# Minibinder design against an Arcobacter adenylyltransferase

The target is a probable nicotinate-nucleotide adenylyltransferase from an unclassified Arcobacter.

Target sequence: MNIAIFGGSFDPPHIGHEKIVQLILEKLDVDILFVVPTFLNPFKKSSLLSPVQRFNLVKTIFNDYQKVEVLDYEINQNSPVPTIKTVKYLSNLYDINKLYVIIGDDHLASLHLWDSFDELERLVEFVVINRYGSSTSYESIPLKIDISSSKLRENMDLVYIPDKIKNEVKKLWKIE

Starting binder: SMTIKEQVKKFAEEQGLSEEEYEEYVDLLGDDHTDHLQAMDYLRERGVSEKEIRKLMKLLAPYLERPF

All structures and effects on binding described here are computational predictions, and none has been measured.

## The Phe43 contact and the binder's tail

Step 1 changes the binder's Leu29 to Glu. This helix 2 leucine rests against the target's Phe43, and its backbone hydrogen-bonds to the target's Asn41. Relative to the starting design, the variant is predicted to bind far worse. It has no reliable modelled placement, so its contacts are unknown. A carboxylate is plausibly a poor substitute for a leucine covering an aromatic ring. Leu29 stays.

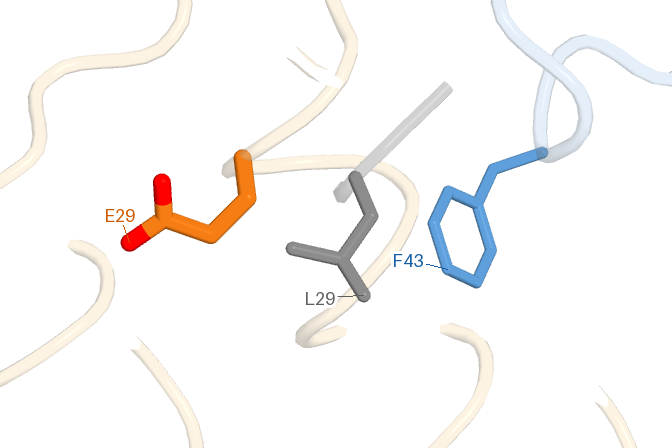
Leu29 to Glu beside the target's Phe43, with the variant laid onto the earlier pose, the old side chain gray, the new one orange and target residues blue. Throughout, dashed lines are the polar contacts of just the one model drawn; some don't hold up in repeat predictions, and the text doesn't count them.

Step 2 makes two swaps in the binder's C-terminal tail, Glu65 to Ala and Arg66 to Gln. Glu65 lies against the target's Pro82 and Trp114 and hydrogen-bonds to Thr83 and the backbones of Thr83 and Asp115. Arg66 bonds through its backbone to the target's His107. The pair is expected to leave a weaker binder and is dropped. Ala65 retains only the Pro82 contact, while Gln66 keeps its backbone bond and adds a hydrogen bond to the target's Thr38. Losing the glutamate's polar network is a likely cost, though the swaps are not separated.

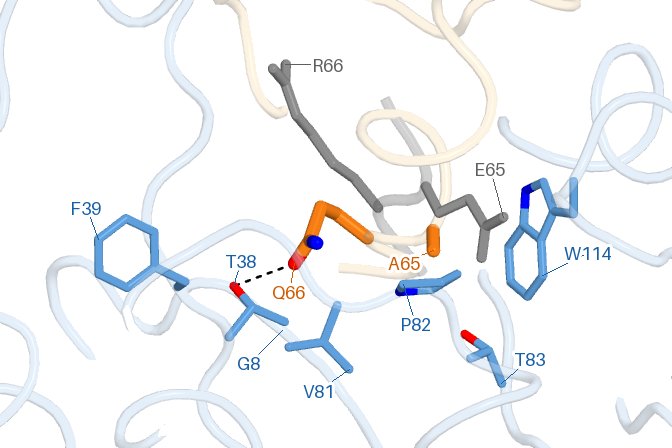
Glu65 to Ala and Arg66 to Gln, with target residues including Thr38, Pro82, Thr83 and Trp114.

Step 3 changes the binder's Arg66 to His alone, again at the backbone link to the target's His107. The predicted binding outlook is neutral. His66 only grazes the target's His107 and Trp114, which suggests that neither the arginine nor that bond is essential. The working design keeps Arg66.

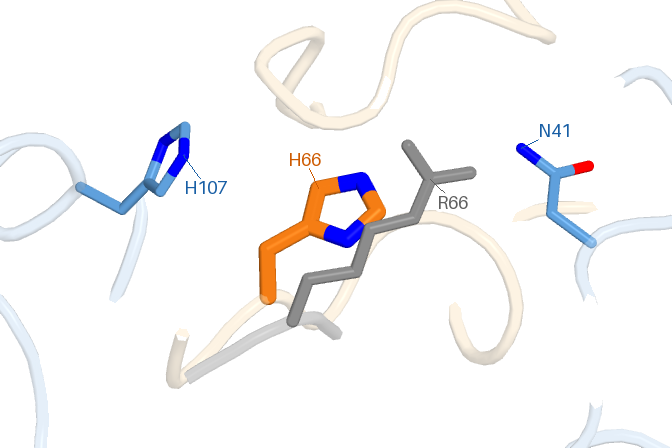
Arg66 to His near the target's Asn41 and His107.

## Helix contacts around Pro42 and Leu113

Step 4 combines Ile4 to Phe in the binder's helix 1 with Leu37 to Met in helix 3. Ile4 touches the target's Pro42 and Phe43, and Leu37 sits against its Ala109, Ser110 and Leu113. Compared with the working design, the pair probably binds worse in the model. Phe4 loses Phe43, Met37 loses Ala109, and the binder's Pro67 leaves the target's Trp114. Both replacements are hydrophobic, so shape may be the problem at either site. Neither is kept.

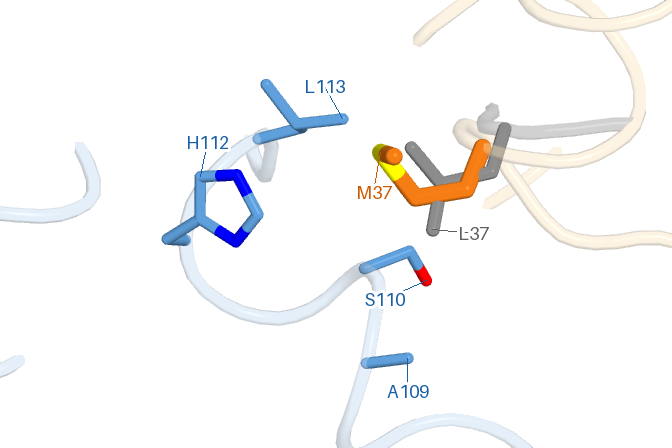
Leu37 to Met beside the target's Ala109, Ser110, His112 and Leu113.

Step 5 changes the binder's Lys5 to Glu and Tyr63 to Ile. Lys5 lies along the target's Pro42 and Phe43 and hydrogen-bonds to the Pro42 backbone, while Tyr63, on helix 4, touches Pro42 and Pro80. These swaps are predicted to give a stronger binder, and both enter the working design. Glu5 loses the hydrogen bond but keeps both neighbors. Ile63 adds the target's Asn41 and Phe43 to the tyrosine's contacts, and the binder's Ile4 shifts from Pro42 to Pro80. A compact, branched side chain may nest better between these target loops, although Glu5 could also contribute.

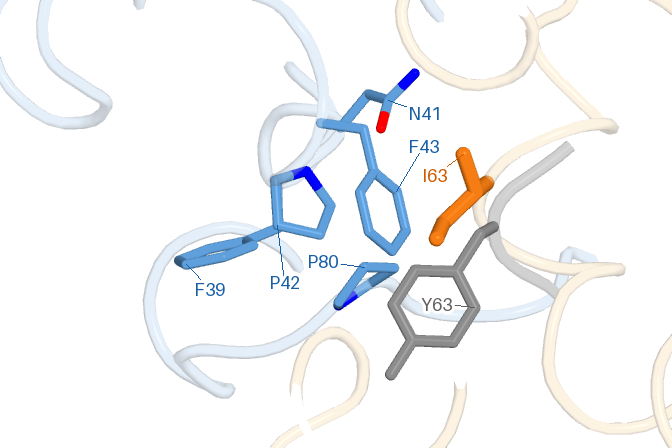
Tyr63 to Ile among the target's Phe39, Asn41, Pro42, Phe43 and Pro80.

Step 6 tries the binder's Glu5 to Met and Glu20 to Lys. Glu5 touches the target's Pro42 and Phe43, whereas Glu20, on helix 2, has no lasting target contact. The computed outlook for binding is neutral, and the working design is unchanged. Met5 meets the same residues and Lys20 stays clear of the interface. Position 5 seems able to make these contacts with either a charged or a nonpolar chain.

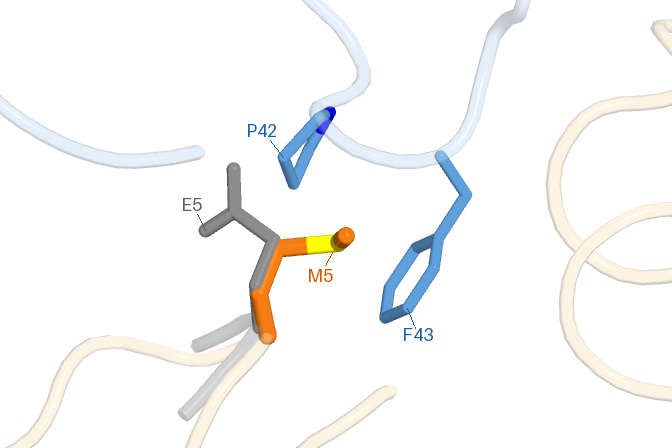
Glu5 to Met against the target's Pro42 and Phe43.

## The tail and the loop facing Lys44 and Arg153

Step 7 changes the binder's terminal Phe68 to Ser. The phenylalanine occupies a pocket lined by the target's Phe6, Ile20, Ile102, Ile103, Gly104, Ile129 and Arg131, with backbone hydrogen bonds to Gly7 and Ser9. Against the working design, the variant is predicted to bind about the same. Ser68 keeps only a backbone bond to Ser9, while the binder's Arg66 gains contacts with the target's Gly7 and Thr38 and a salt bridge to Glu74. That rearrangement may compensate, or the ring may contribute less than its many neighbors imply. Phe68 stays.

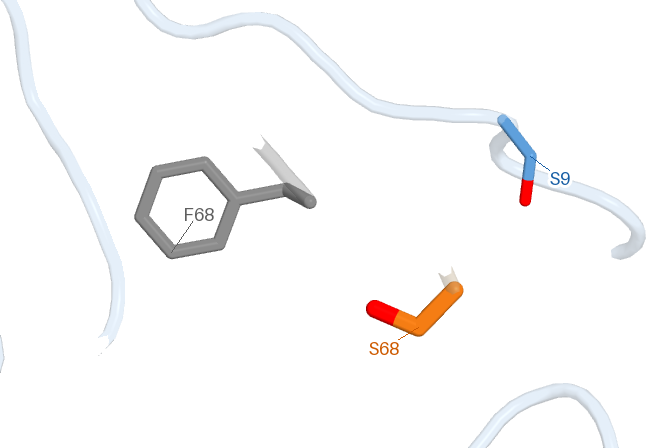
Phe68 to Ser near the target's Ser9, with the old binder laid onto the new pose.

Step 8 pairs the binder's Asp32 to Arg with Ile63 to Ala. Asp32, in a loop, forms salt bridges with the target's Lys44 and Arg153, and Ile63 spans its Asn41, Pro42, Phe43 and Pro80. Swapping these in is expected to weaken binding, so both are dropped. Arg32 trades the salt bridges for a hydrogen bond to the target's Ser150, and Ala63 reaches only Pro80. Either a positive charge beside basic residues or the lost hydrophobic bulk could account for the result.

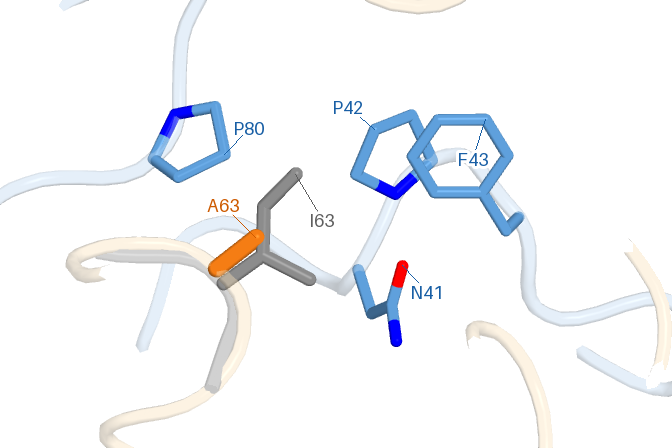
Ile63 to Ala beside the target's Asn41, Pro42, Phe43 and Pro80.

Step 9 changes the binder's Val8 to Ile and Arg66 to Asn. Val8, on helix 1, touches the target's Phe43. In the working design, Arg66 lies against the target's Asn41 and bonds through its backbone to His107. The predicted effect on binding is negative, and neither swap is kept. Ile8 still meets Phe43, while Asn66 only brushes the target's Gly8, Ser9, Thr38 and His107. His66 was also loosely engaged without a predicted penalty, so these contacts do not settle which swap is responsible.

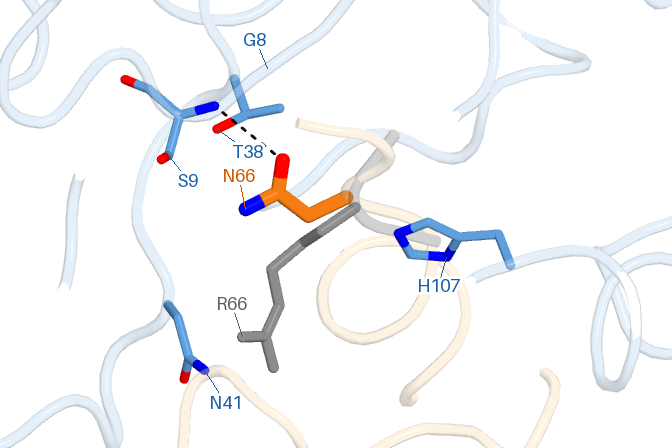
Arg66 to Asn near the target's Gly8, Ser9, Thr38, Asn41 and His107.

Step 10 tries the binder's Ala61 to Arg and Glu65 to Gln. Ala61, on helix 4, touches the target's Asp115, and Glu65 holds its network with Pro82, Thr83, Trp114 and Asp115. Relative to the working design, the pair is predicted to bind worse and is set aside. Arg61 makes only glancing contact with the target's Leu113 and Asp115, with no salt bridge. Gln65 loses Pro82 and the bond to the Thr83 backbone. Together with step 2, this hints that a carboxylate suits the site, since both its oxygens accept hydrogen bonds, but neither step isolates position 65.

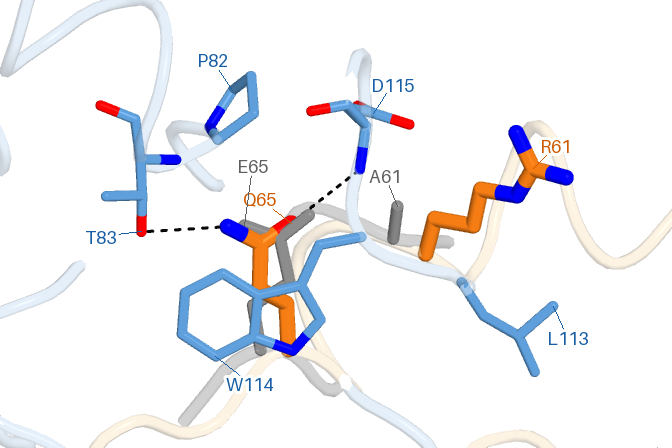
Glu65 to Gln and Ala61 to Arg, with the target's Pro82, Thr83, Leu113, Trp114 and Asp115.

Step 11 changes the binder's Phe68 to Thr, in the target pocket around Phe6, Ile20 and Ile129. The swap is expected to leave an equally good binder. Like serine, threonine retains just the backbone bond to the target's Ser9, this time without new Arg66 contacts. This supports the idea that filling the pocket adds little in these predictions. Phe68 remains in the working design.

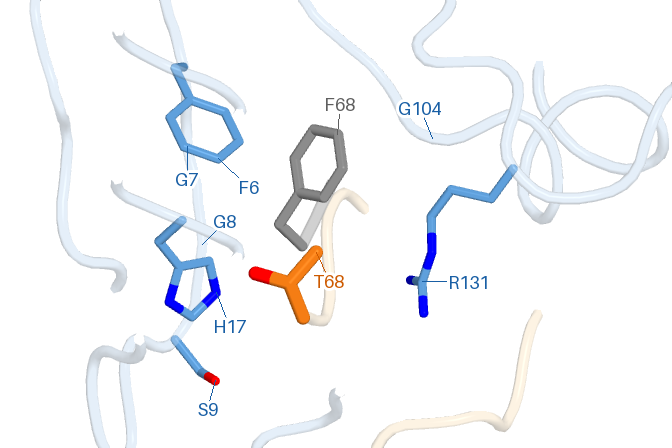
Phe68 to Thr, with target residues including Phe6, Gly7, Ser9, His17, Gly104 and Arg131.

## Around Phe43, Leu113 and Asp115

Step 12 combines the binder's Leu29 to Phe and Leu37 to Met. Leu29 contacts the target's Asn41 and Phe43, and Leu37 now rests on its Ala109 and Leu113. The computed binding outlook is strongly negative, and both leucines stay. Phe29 preserves the leucine's contacts, but Met37 scarcely reaches Leu113 and the binder's Asp35 leaves the target's Ser110. The loss exceeds that of step 4, which also had Met37, so the bulkier ring at 29 may add a cost that the contacts do not show.

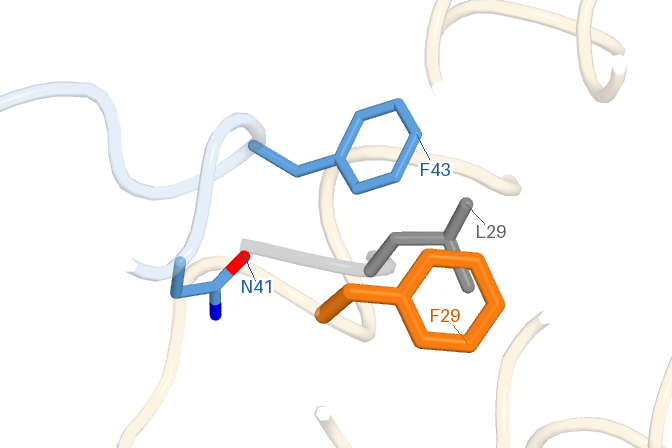
Leu29 to Phe beside the target's Asn41 and Phe43.

Step 13 changes the binder's Asp32 to Asn, together with Leu37 to Met. Asp32 bridges the target's Lys44 and Arg153, while Leu37 touches its Ala109 and Leu113. Compared with the working design, this variant is predicted to bind worse and is dropped. Uncharged Asn32 only skims the target's Lys44, Ser150 and Arg153, and Met37 again loses Ala109. Both the missing charge and the methionine's shape are plausible causes.

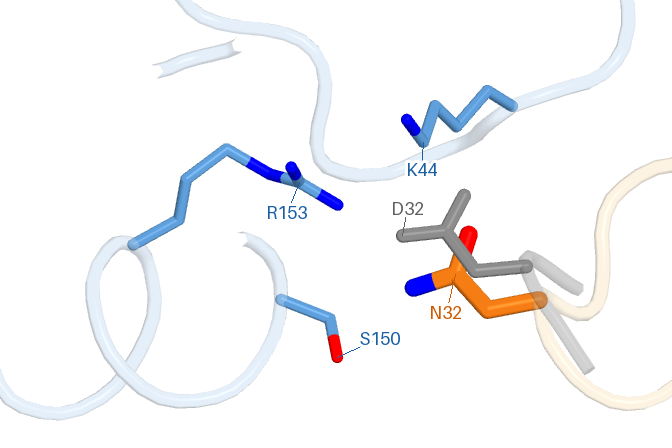
Asp32 to Asn near the target's Lys44, Ser150 and Arg153.

Step 14 tries the binder's Ile4 to Tyr and Ala61 to Lys. Ile4 touches the target's Phe43 and Pro80, and Ala61 its Asp115. Swapping in the pair is expected to leave binding about the same, so the working design stands. Tyr4 adds the target's Pro42, though the binder's Glu5 loses it, and Lys61 lies against Asp115 without forming a salt bridge. The larger side chains seem to redistribute contacts for no net benefit.

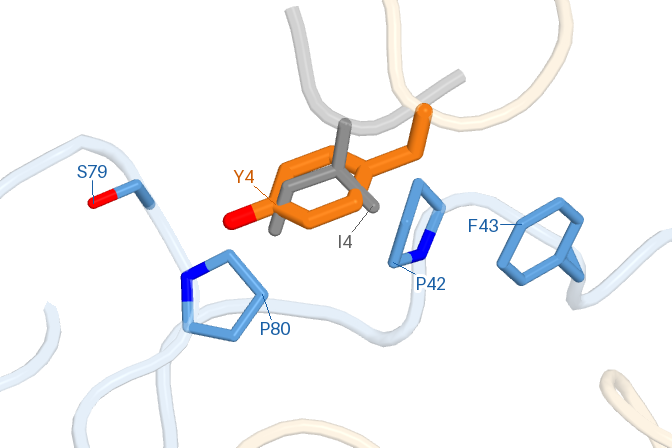
Ile4 to Tyr beside the target's Pro42, Phe43, Ser79 and Pro80.

Step 15 changes the binder's Val26 to Ser on helix 2, where the valine leans on the target's Phe43. The predicted binding outlook is positive, and Ser26 joins the working design. The serine makes only faint contact with the target's Phe43 and Lys45, and the binder's tail loses contacts with Gly7 and Arg131. This swap alone produces the gain, but the contacts do not explain it. A small polar residue may simply sit more easily at the edge of this patch.

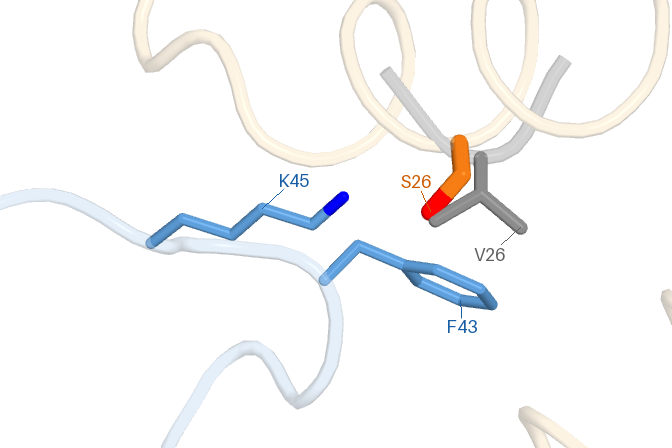
Val26 to Ser near the target's Phe43 and Lys45.

Step 16 changes the binder's Glu5 to Leu and Ala61 to Ser. Glu5 touches the target's Pro42 and Phe43, and Ala61 its Asp115. Relative to the working design, the pair is predicted to bind better, and both are kept. Leu5 covers the same residues with a nonpolar chain, Ser61 adds a hydrogen bond to the Asp115 backbone, and the binder's His36 and Leu37 gain the target's Trp114 and Ser110, respectively. Met5 brought no gain in step 6, so the serine's bond is an appealing explanation, but neither swap is tested alone.

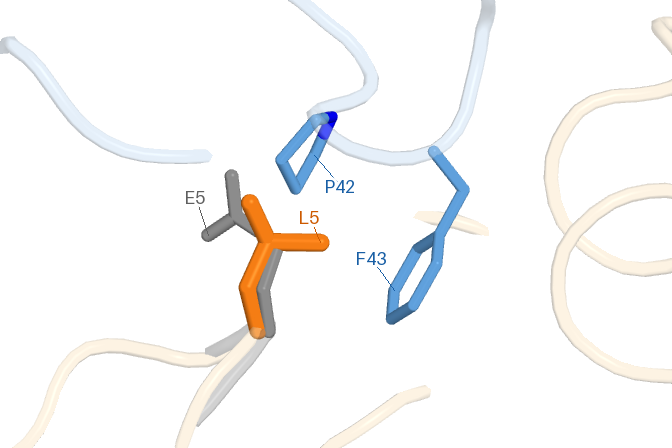
Glu5 to Leu against the target's Pro42 and Phe43.

## The resulting interface

The best design overall comes from step 16 and carries Lys5 to Leu, Val26 to Ser, Ala61 to Ser and Tyr63 to Ile. It is predicted to bind far better than the start, with a confidently modelled interface.

Final binder: SMTILEQVKKFAEEQGLSEEEYEEYSDLLGDDHTDHLQAMDYLRERGVSEKEIRKLMKLLSPILERPF

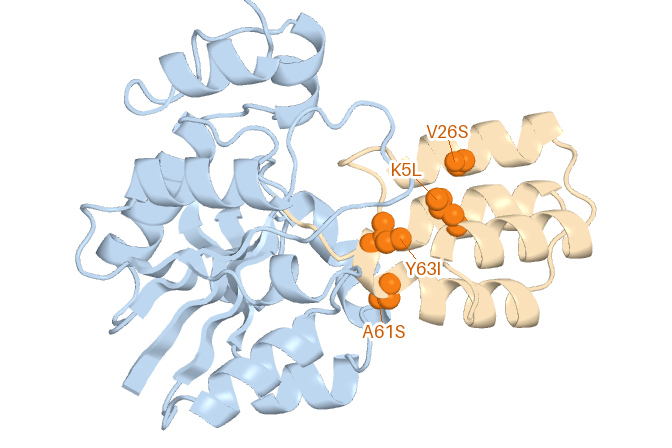
The whole final complex, with the target pale blue, the binder pale orange and side chains that differ from the start as orange spheres.

## What this target wants from a binder

The predictions favor aliphatic side chains around the target's Pro42, Phe43 and Pro80, supplied by the binder's Ile4, Leu5, Val8, Leu29 and Ile63. Position 29 looks the most sensitive, as both large predicted losses involve replacing it, with Glu alone or with Phe alongside Met37. At nearby position 26, serine is favored over valine.

They also favor the binder's Asp32 facing the target's Lys44 and Arg153, Glu65 bonding to Thr83 and Asp115, and Leu37 against Ala109 and Leu113. Every variant that removes either acid or introduces Met37 is predicted to bind worse, though each includes a second swap. At binder position 61, a small hydrogen-bonding residue accompanies a predicted gain beside the target's Asp115, while variants with long basic residues bring none.

The binder's Arg66 and Phe68 appear more forgiving, accepting His at 66 and Ser or Thr at 68, although variants containing Gln66 or Asn66 fare worse. Overall, the predictions favor preserving the leucines at 29 and 37 and the acids at 32 and 65, and avoiding charge or extra bulk at 29.